Design review of a nanobody against a bacterial DUF4143 domain-containing protein

A lone tryptophan stood on a helix at the binding site of this target, a bacterial DUF4143 domain-containing protein. Around it, strands and loops mixed hydrophobic residues with arginines and acids. Every structure and outcome described here was a model's prediction, and none came from experiment.

Target sequence: MAGPLFESLVTLTVRVAAQVHRARIGHLRTSRGDREIDLVVEGLDGQVVAIEVKLSATVGDADVRHLLWLRDQMPDDVADLVVVTTGKYAYRRPDGVAVIPLGLLGA

Starting nanobody: QLQLVESGGGLVQAGGSMRLSCAASRNIADIPVGWHRQAPGKQRELVAKIARESTKYADSVKGRFTISRDNTKNTVYLQMNSLKVEDTAVYYCAARDVFELQFYWGQGTQVTVSS

Here is the predicted structure of the unmutated complex.
């Protein structure tokens, strides 16, 4: 599966869920380009879920560094941090980041 | 770019009331806006936040403070009633745009509550 196709499928899945909950969805990219997060979802209460998309079953520390940075920037406003993968099992990392296979996101 | 200007601070006796205003240079209807305060020697703390369909208050101000928004004036208000000496602080208005990760802060307005 090509990376852009996987990212498009994740984006569509998250966008549909965001529309049901009337959340805003977009990408995060700082003006210097030194921080990027694939998807950010902001609920009606201003709480944020930040999501990285990885075309792999494995998640290392480099995959979560921008998510953890965002939590440090606004700790009162982050509801969860997620990496979406091609793996089979959902789990929670010791740093609190959720790892969720794409097949477990939707209905 | 978003500019925020606070006004309405000053000296008030305990038990009194005061309203703070935060005027924005552009439309802020879709973004979270909060009032924070910082007393001398303490960390800045969130006092109240207003989002599209919710408000949130610190426990220390619930029932006494009310946050509201007038989107036709691009202004957020903090109505402070039953003021206490411990409410003395510099009050800051803050807004953010998470998609560009931009945090906008006003310069602050002093509120002093005397006994």

Numbering ran sequentially along each chain, not by an antibody scheme. At the start, the binder's CDR1 loop met target R24 and E42, CDR2 lay along target L44 and D45, and CDR3 covered a largely hydrophobic surface reaching to target W69. Each round applied swaps to the working design, the best one so far.

Round 1 paired P32M in CDR1 with L101V in CDR3. The proline had rested on target E42, and the leucine on target L28, W69, L70 and Q73. Were the binder to take on both, the predicted result would be a loss of binding, so neither was kept. The methionine only grazed target D77, the valine reached just L28 and W69, and binder R96 lost its bonds to target E42 and G46. Either swap could have been responsible.

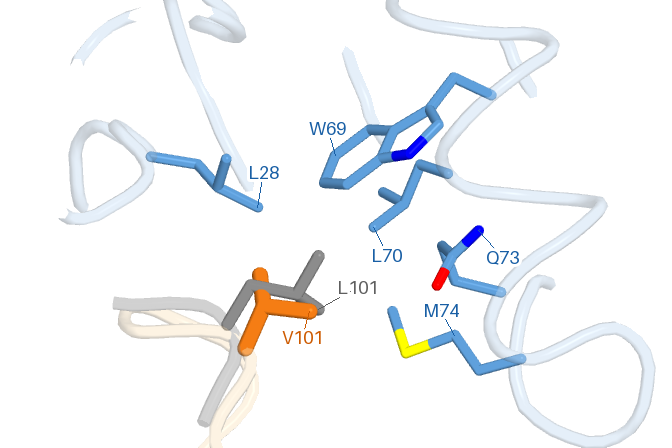
Binder L101V beside target L28, W69, L70, Q73 and M74, with the old side chain gray, the new one orange and target residues blue. The close-ups each come from a single predicted structure, whose polar contacts are dashed; the text follows the consensus of the predictions, so the two can differ.

Round 2 tried A51F in CDR2, where the alanine had touched target D45. With A51F on the binder, predicted binding was down against the working design, and the swap was dropped. The ring spread over target E42, L44, D45 and G46, but binder D30 and R52 lost hydrogen bonds to target R24 and R22, respectively. The added bulk probably pushed its neighbours out of place.

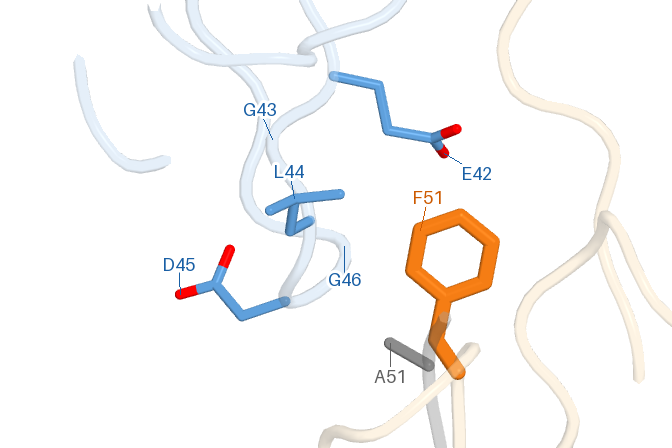
Binder A51F beside target E42, G43, L44, D45 and G46.

Round 3 made E53G in CDR2. The glutamate had formed a salt bridge with target R22 and met target L44 through both packing and a backbone hydrogen bond. Engineered into the working design, E53G preserved modelled binding and was not adopted. The backbone bond survived, suggesting that the side chain and its salt bridge contributed little.

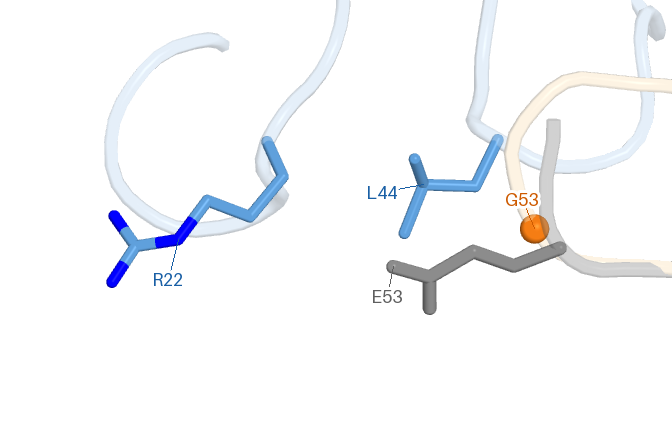
Binder E53G beside target R22 and L44.

Round 4 made D30M in CDR1, at a residue held to target R24 by a backbone hydrogen bond. The verdict on this variant was that it was expected to bind about the same, and the aspartate stayed. Methionine kept the bond and also leaned on target R24, a contact perhaps too exposed to add much.

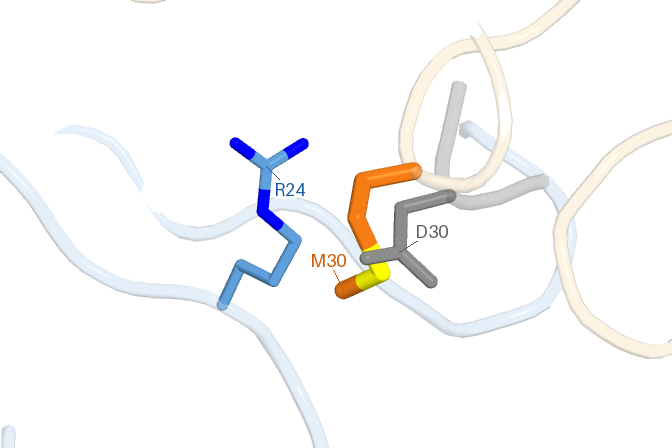
Binder D30M beside target R24.

Round 5 tried K49R in CDR2, where the lysine had paired with target D77. Had the binder taken on K49R, predicted binding would have been essentially unchanged, so lysine remained. Arginine held the salt bridge and added a hydrogen bond to target Q47. Either positive side chain apparently suited this acidic spot.

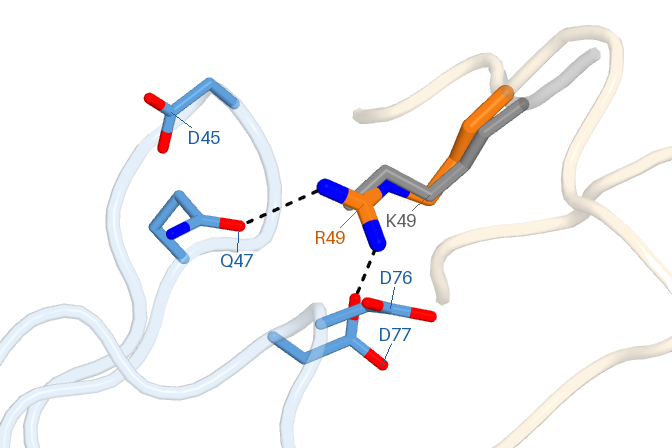
Binder K49R beside target D45, Q47, D76 and D77.

Round 6 combined R96S and L101Y in CDR3. The arginine had made salt bridges to target E42 and D77, bonded to the G46 backbone and lain against M74, while the leucine had touched target L28, W69, L70 and Q73. With both on the binder, computed binding was flat, and the working design stood. Serine made no lasting contact, whereas tyrosine kept the leucine's partners, reached target T30 and hydrogen-bonded to Q73. A gain may have offset a loss, or neither swap mattered much.

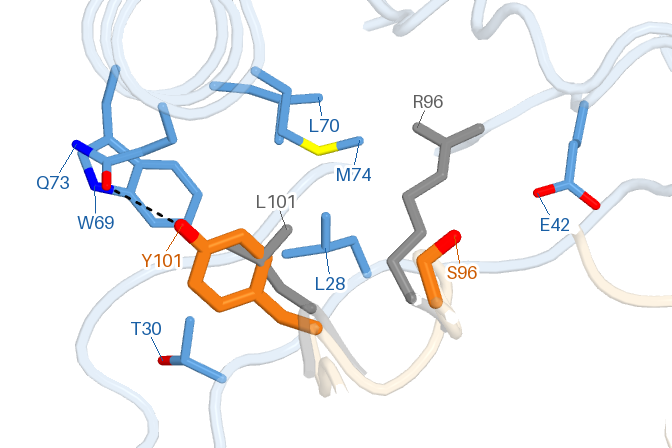
Binder L101Y and R96S beside target L28, T30, E42, W69, L70, Q73 and M74.

Round 7 brought I31L in CDR1 together with A51G in CDR2. The isoleucine had brushed target R24, and the alanine had sat on target D45. Built into the working design, the pair tightened predicted binding and was carried forward. Neither new residue made much contact, but binder P32 and K49 settled onto target G46, and the lysine bonded to target Q47. Removing the methyl group plausibly let the surfaces close up, consistent with round 2, although I31L may have contributed.

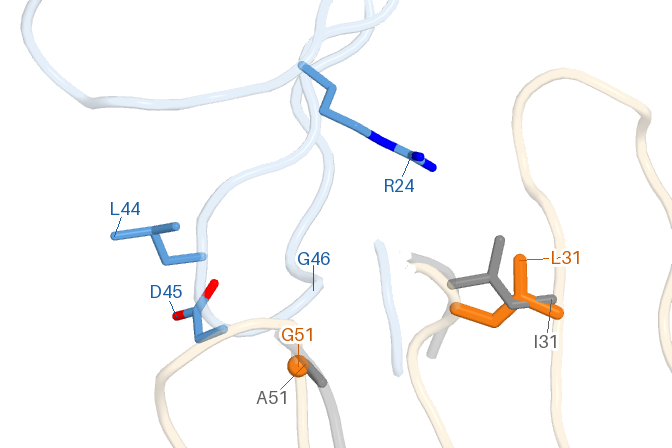
Binder A51G and I31L beside target R24, L44, D45 and G46.

Round 8 made R52I in CDR2 with F99I and L101I in CDR3. The arginine had bonded to the backbones of target R22 and L44 and touched R24. The phenylalanine had covered target R24, I25, G26, V40 and E42, and the leucine by now touched only target W69. This variant was predicted to bind far worse and was discarded. It could not be placed reliably on the target, so no contacts explained the loss or singled out a swap.

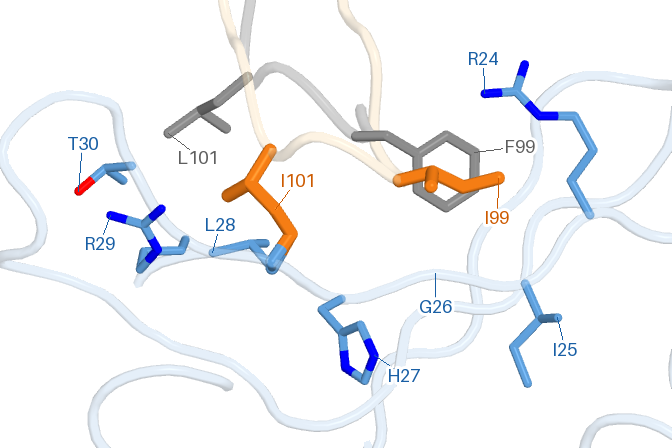
Binder F99I and L101I beside the target stretch from R24 to T30.

Round 9 combined S54H and K56N in CDR2 with D97N in CDR3. The serine had touched target D45 and bonded to its backbone, the lysine had skimmed target Q47, and the aspartate had no regular partner. Taking on all three gave the binder a predicted improvement, and they joined the working design. Histidine lay against target L44 and D45, with a backbone bond to L44. Binder N56 just reached target D45, binder N97 stayed free, and binder K49 gained a bond to the target D76 backbone. The credit could not be divided.

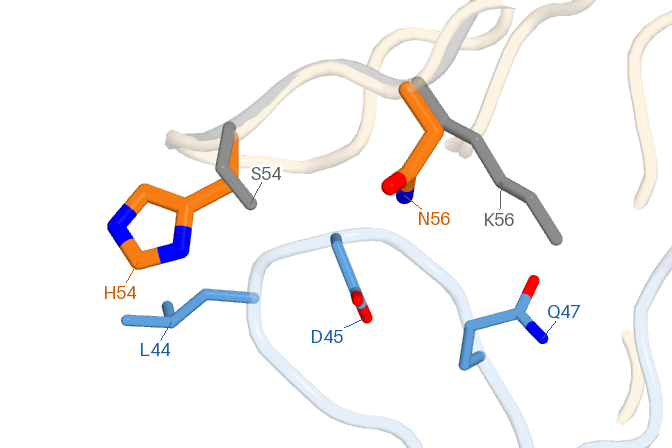
Binder S54H and K56N beside target L44, D45 and Q47.

Round 10 made L101G, removing the CDR3 side chain that had rested on target W69. With L101G on the binder, predicted binding was up, and the swap was kept. Glycine scarcely met target L28 and T30, but binder V98 gained target L70, binder F103 moved onto target W69, and binder F99 formed a backbone hydrogen bond with target R29. Glycine's small size and flexibility probably let the whole loop seat better.

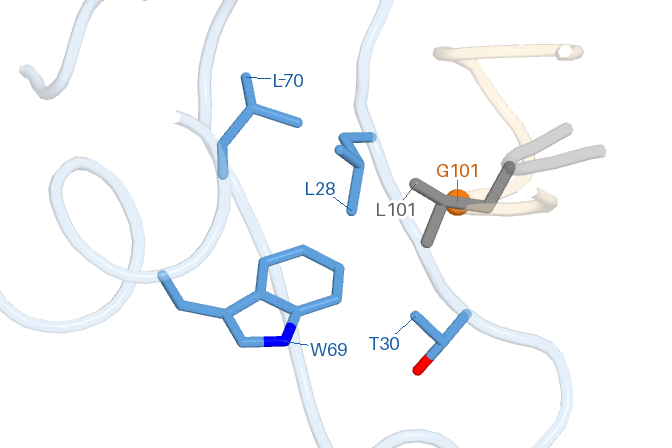
Binder L101G beside target L28, T30, W69 and L70.

Round 11 paired P32Y in CDR1 with V98M in CDR3. The proline had touched target E42 and G46, and the valine had nestled among target V40, V48, L70 and M74. Introduced into the working design, the pair greatly loosened modelled binding and was rejected. Both new residues kept those partners, and tyrosine added bonds to the backbones of target G43 and L44. However, binder R52 and E53 lost their backbone bonds to target L44, and the arginine also let go of target R22. Extra bulk at one or both positions probably dislodged CDR2.

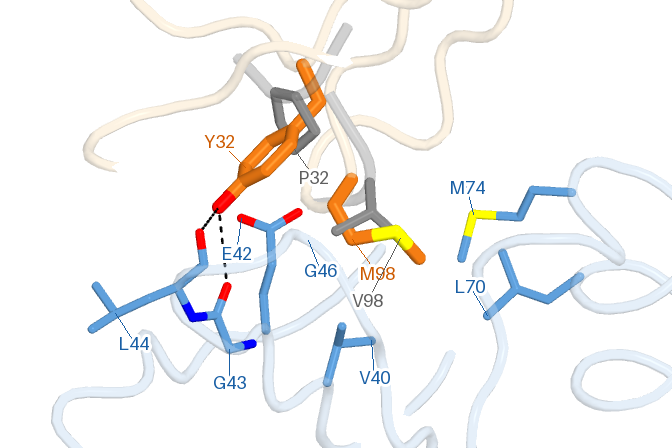
Binder V98M and P32Y beside target V40, E42, G43, L44, G46, L70 and M74.

Round 12 tried R96N alone, replacing the CDR3 arginine that bridged target E42 and D77 and contacted G46 and M74. The upshot was a variant expected to bind about the same, and arginine stayed. Asparagine still touched target M74 and hydrogen-bonded to D77, while binder K49 added contacts with target G46 and D77. Together with round 6, this suggested that the arginine's salt bridges were replaceable.

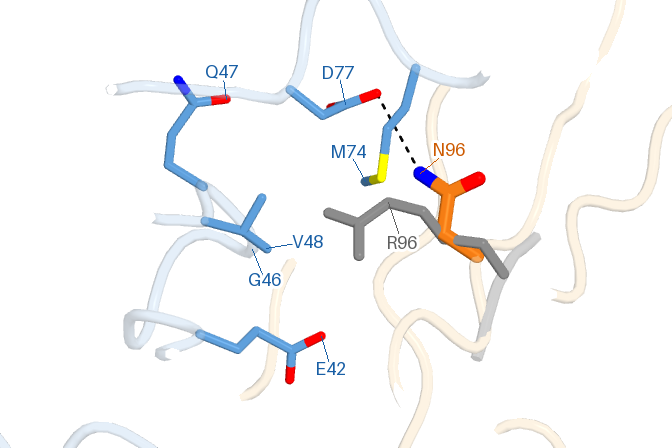
Binder R96N beside target E42, G46, Q47, V48, M74 and D77.

Round 13 made F99T in CDR3, where the ring had lain across target R24, I25, G26, V40 and E42. Were the binder to take on F99T, the predicted result would be a large loss of binding, so it was set aside. Only the backbone bond to target R29 remained. Threonine was probably too short to cover the surface left open by target G26, which has no side chain.

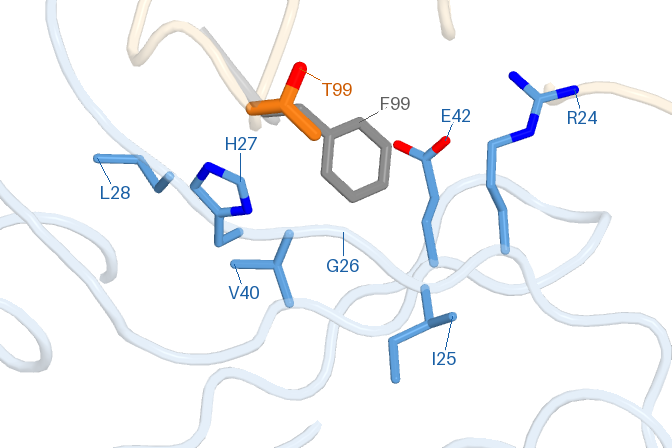
Binder F99T beside target R24 through L28, V40 and E42.

Round 14 combined E53Q in CDR2 with F99Q in CDR3. The glutamate had engaged target R22 and L44, and the phenylalanine the patch around target G26. With these on the binder, computed binding was sharply down, and neither was retained. Binder Q53 lost the salt bridge, Q99 kept only its backbone bond, and binder V98 slipped off target V48 and L70. Since E53G had been tolerated, replacing the ring with a polar amide was the likelier cause.

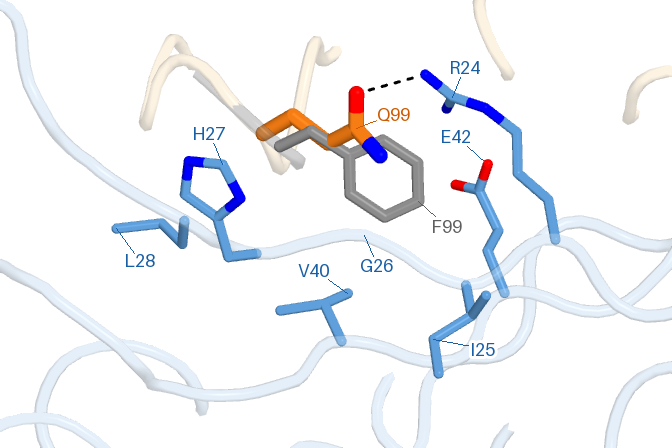
Binder F99Q beside target R24 through L28, V40 and E42.

Round 15 made H54S, restoring the original CDR2 serine where histidine had lain on target L44 and D45. Put into the working design, H54S maintained predicted binding, and histidine stayed. Serine kept the backbone bond to target L44 and bonded to the D45 backbone, while binder R96 lost its salt bridge to target E42. Histidine therefore seemed unnecessary for holding the gain from round 9.

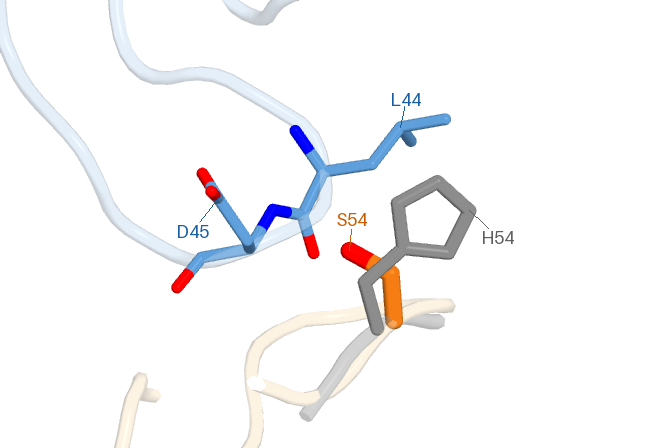
Binder H54S beside target L44 and D45.

Round 16 tried F99M, at the CDR3 ring spanning target R24 through G26, V40 and E42. This variant came out binding worse in the prediction and was not kept. Methionine retained target G26, V40 and the backbone bond to R29, but lost the rest. A flexible hydrophobic chain apparently replaced part of the ring's packing, which fitted a milder loss than with threonine.

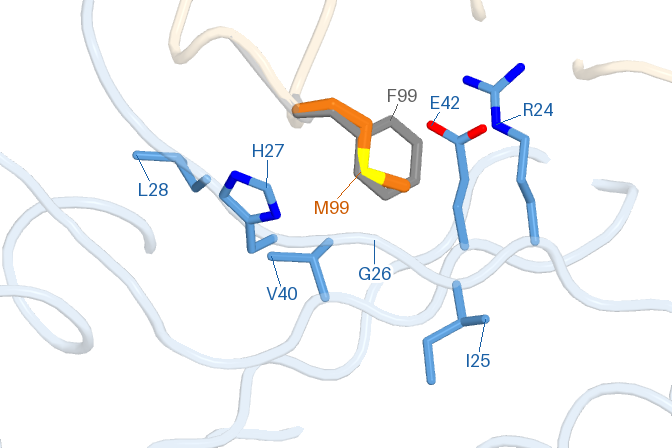
Binder F99M beside target R24 through L28, V40 and E42.

The best design overall was the one from round 10, carrying I31L, A51G, S54H, K56N, D97N and L101G. It was predicted to bind far better than the start, with a confidently modelled interface.

Final nanobody: QLQLVESGGGLVQAGGSMRLSCAASRNIADLPVGWHRQAPGKQRELVAKIGREHTNYADSVKGRFTISRDNTKNTVYLQMNSLKVEDTAVYYCAARNVFEGQFYWGQGTQVTVSS

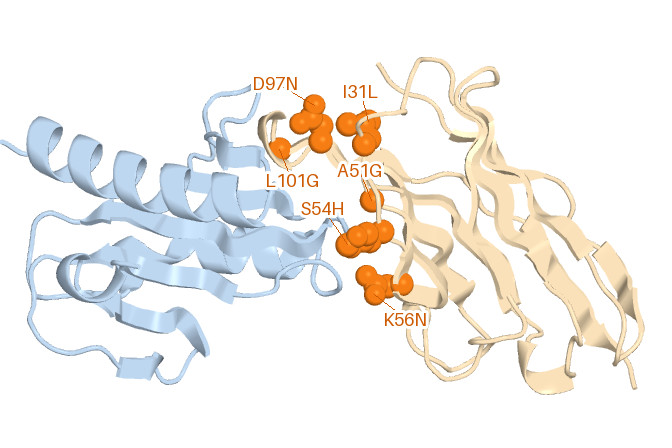
The whole final complex, with the target pale blue, the binder pale orange and side chains that differ from the start as orange spheres.

The predictions favored a hydrophobic CDR3 core, with binder F99 over target G26 and V40, binder V98 among target V40, V48, L70 and M74, and binder F103 against the helix bearing target W69. The evidence was strongest for the aromatic ring at 99, since every variant lacking it fared worse. Position 98 was never changed alone, and 103 not at all. Glycine was preferred to leucine at binder 101, apparently because it let these neighbours settle.

In CDR2, the predictions favored backbone hydrogen bonds from binder positions 52 to 54 onto target L44, with a very small residue at 51. Lysine or arginine at binder 49 suited target D77, while binder positions 30, 53, 54 and 96 tolerated the alternatives tried. The predictions argued against bulk at binder 51 and, less certainly, at 32 and 98, where larger side chains came with the loss of hydrogen bonds to the target's backbone.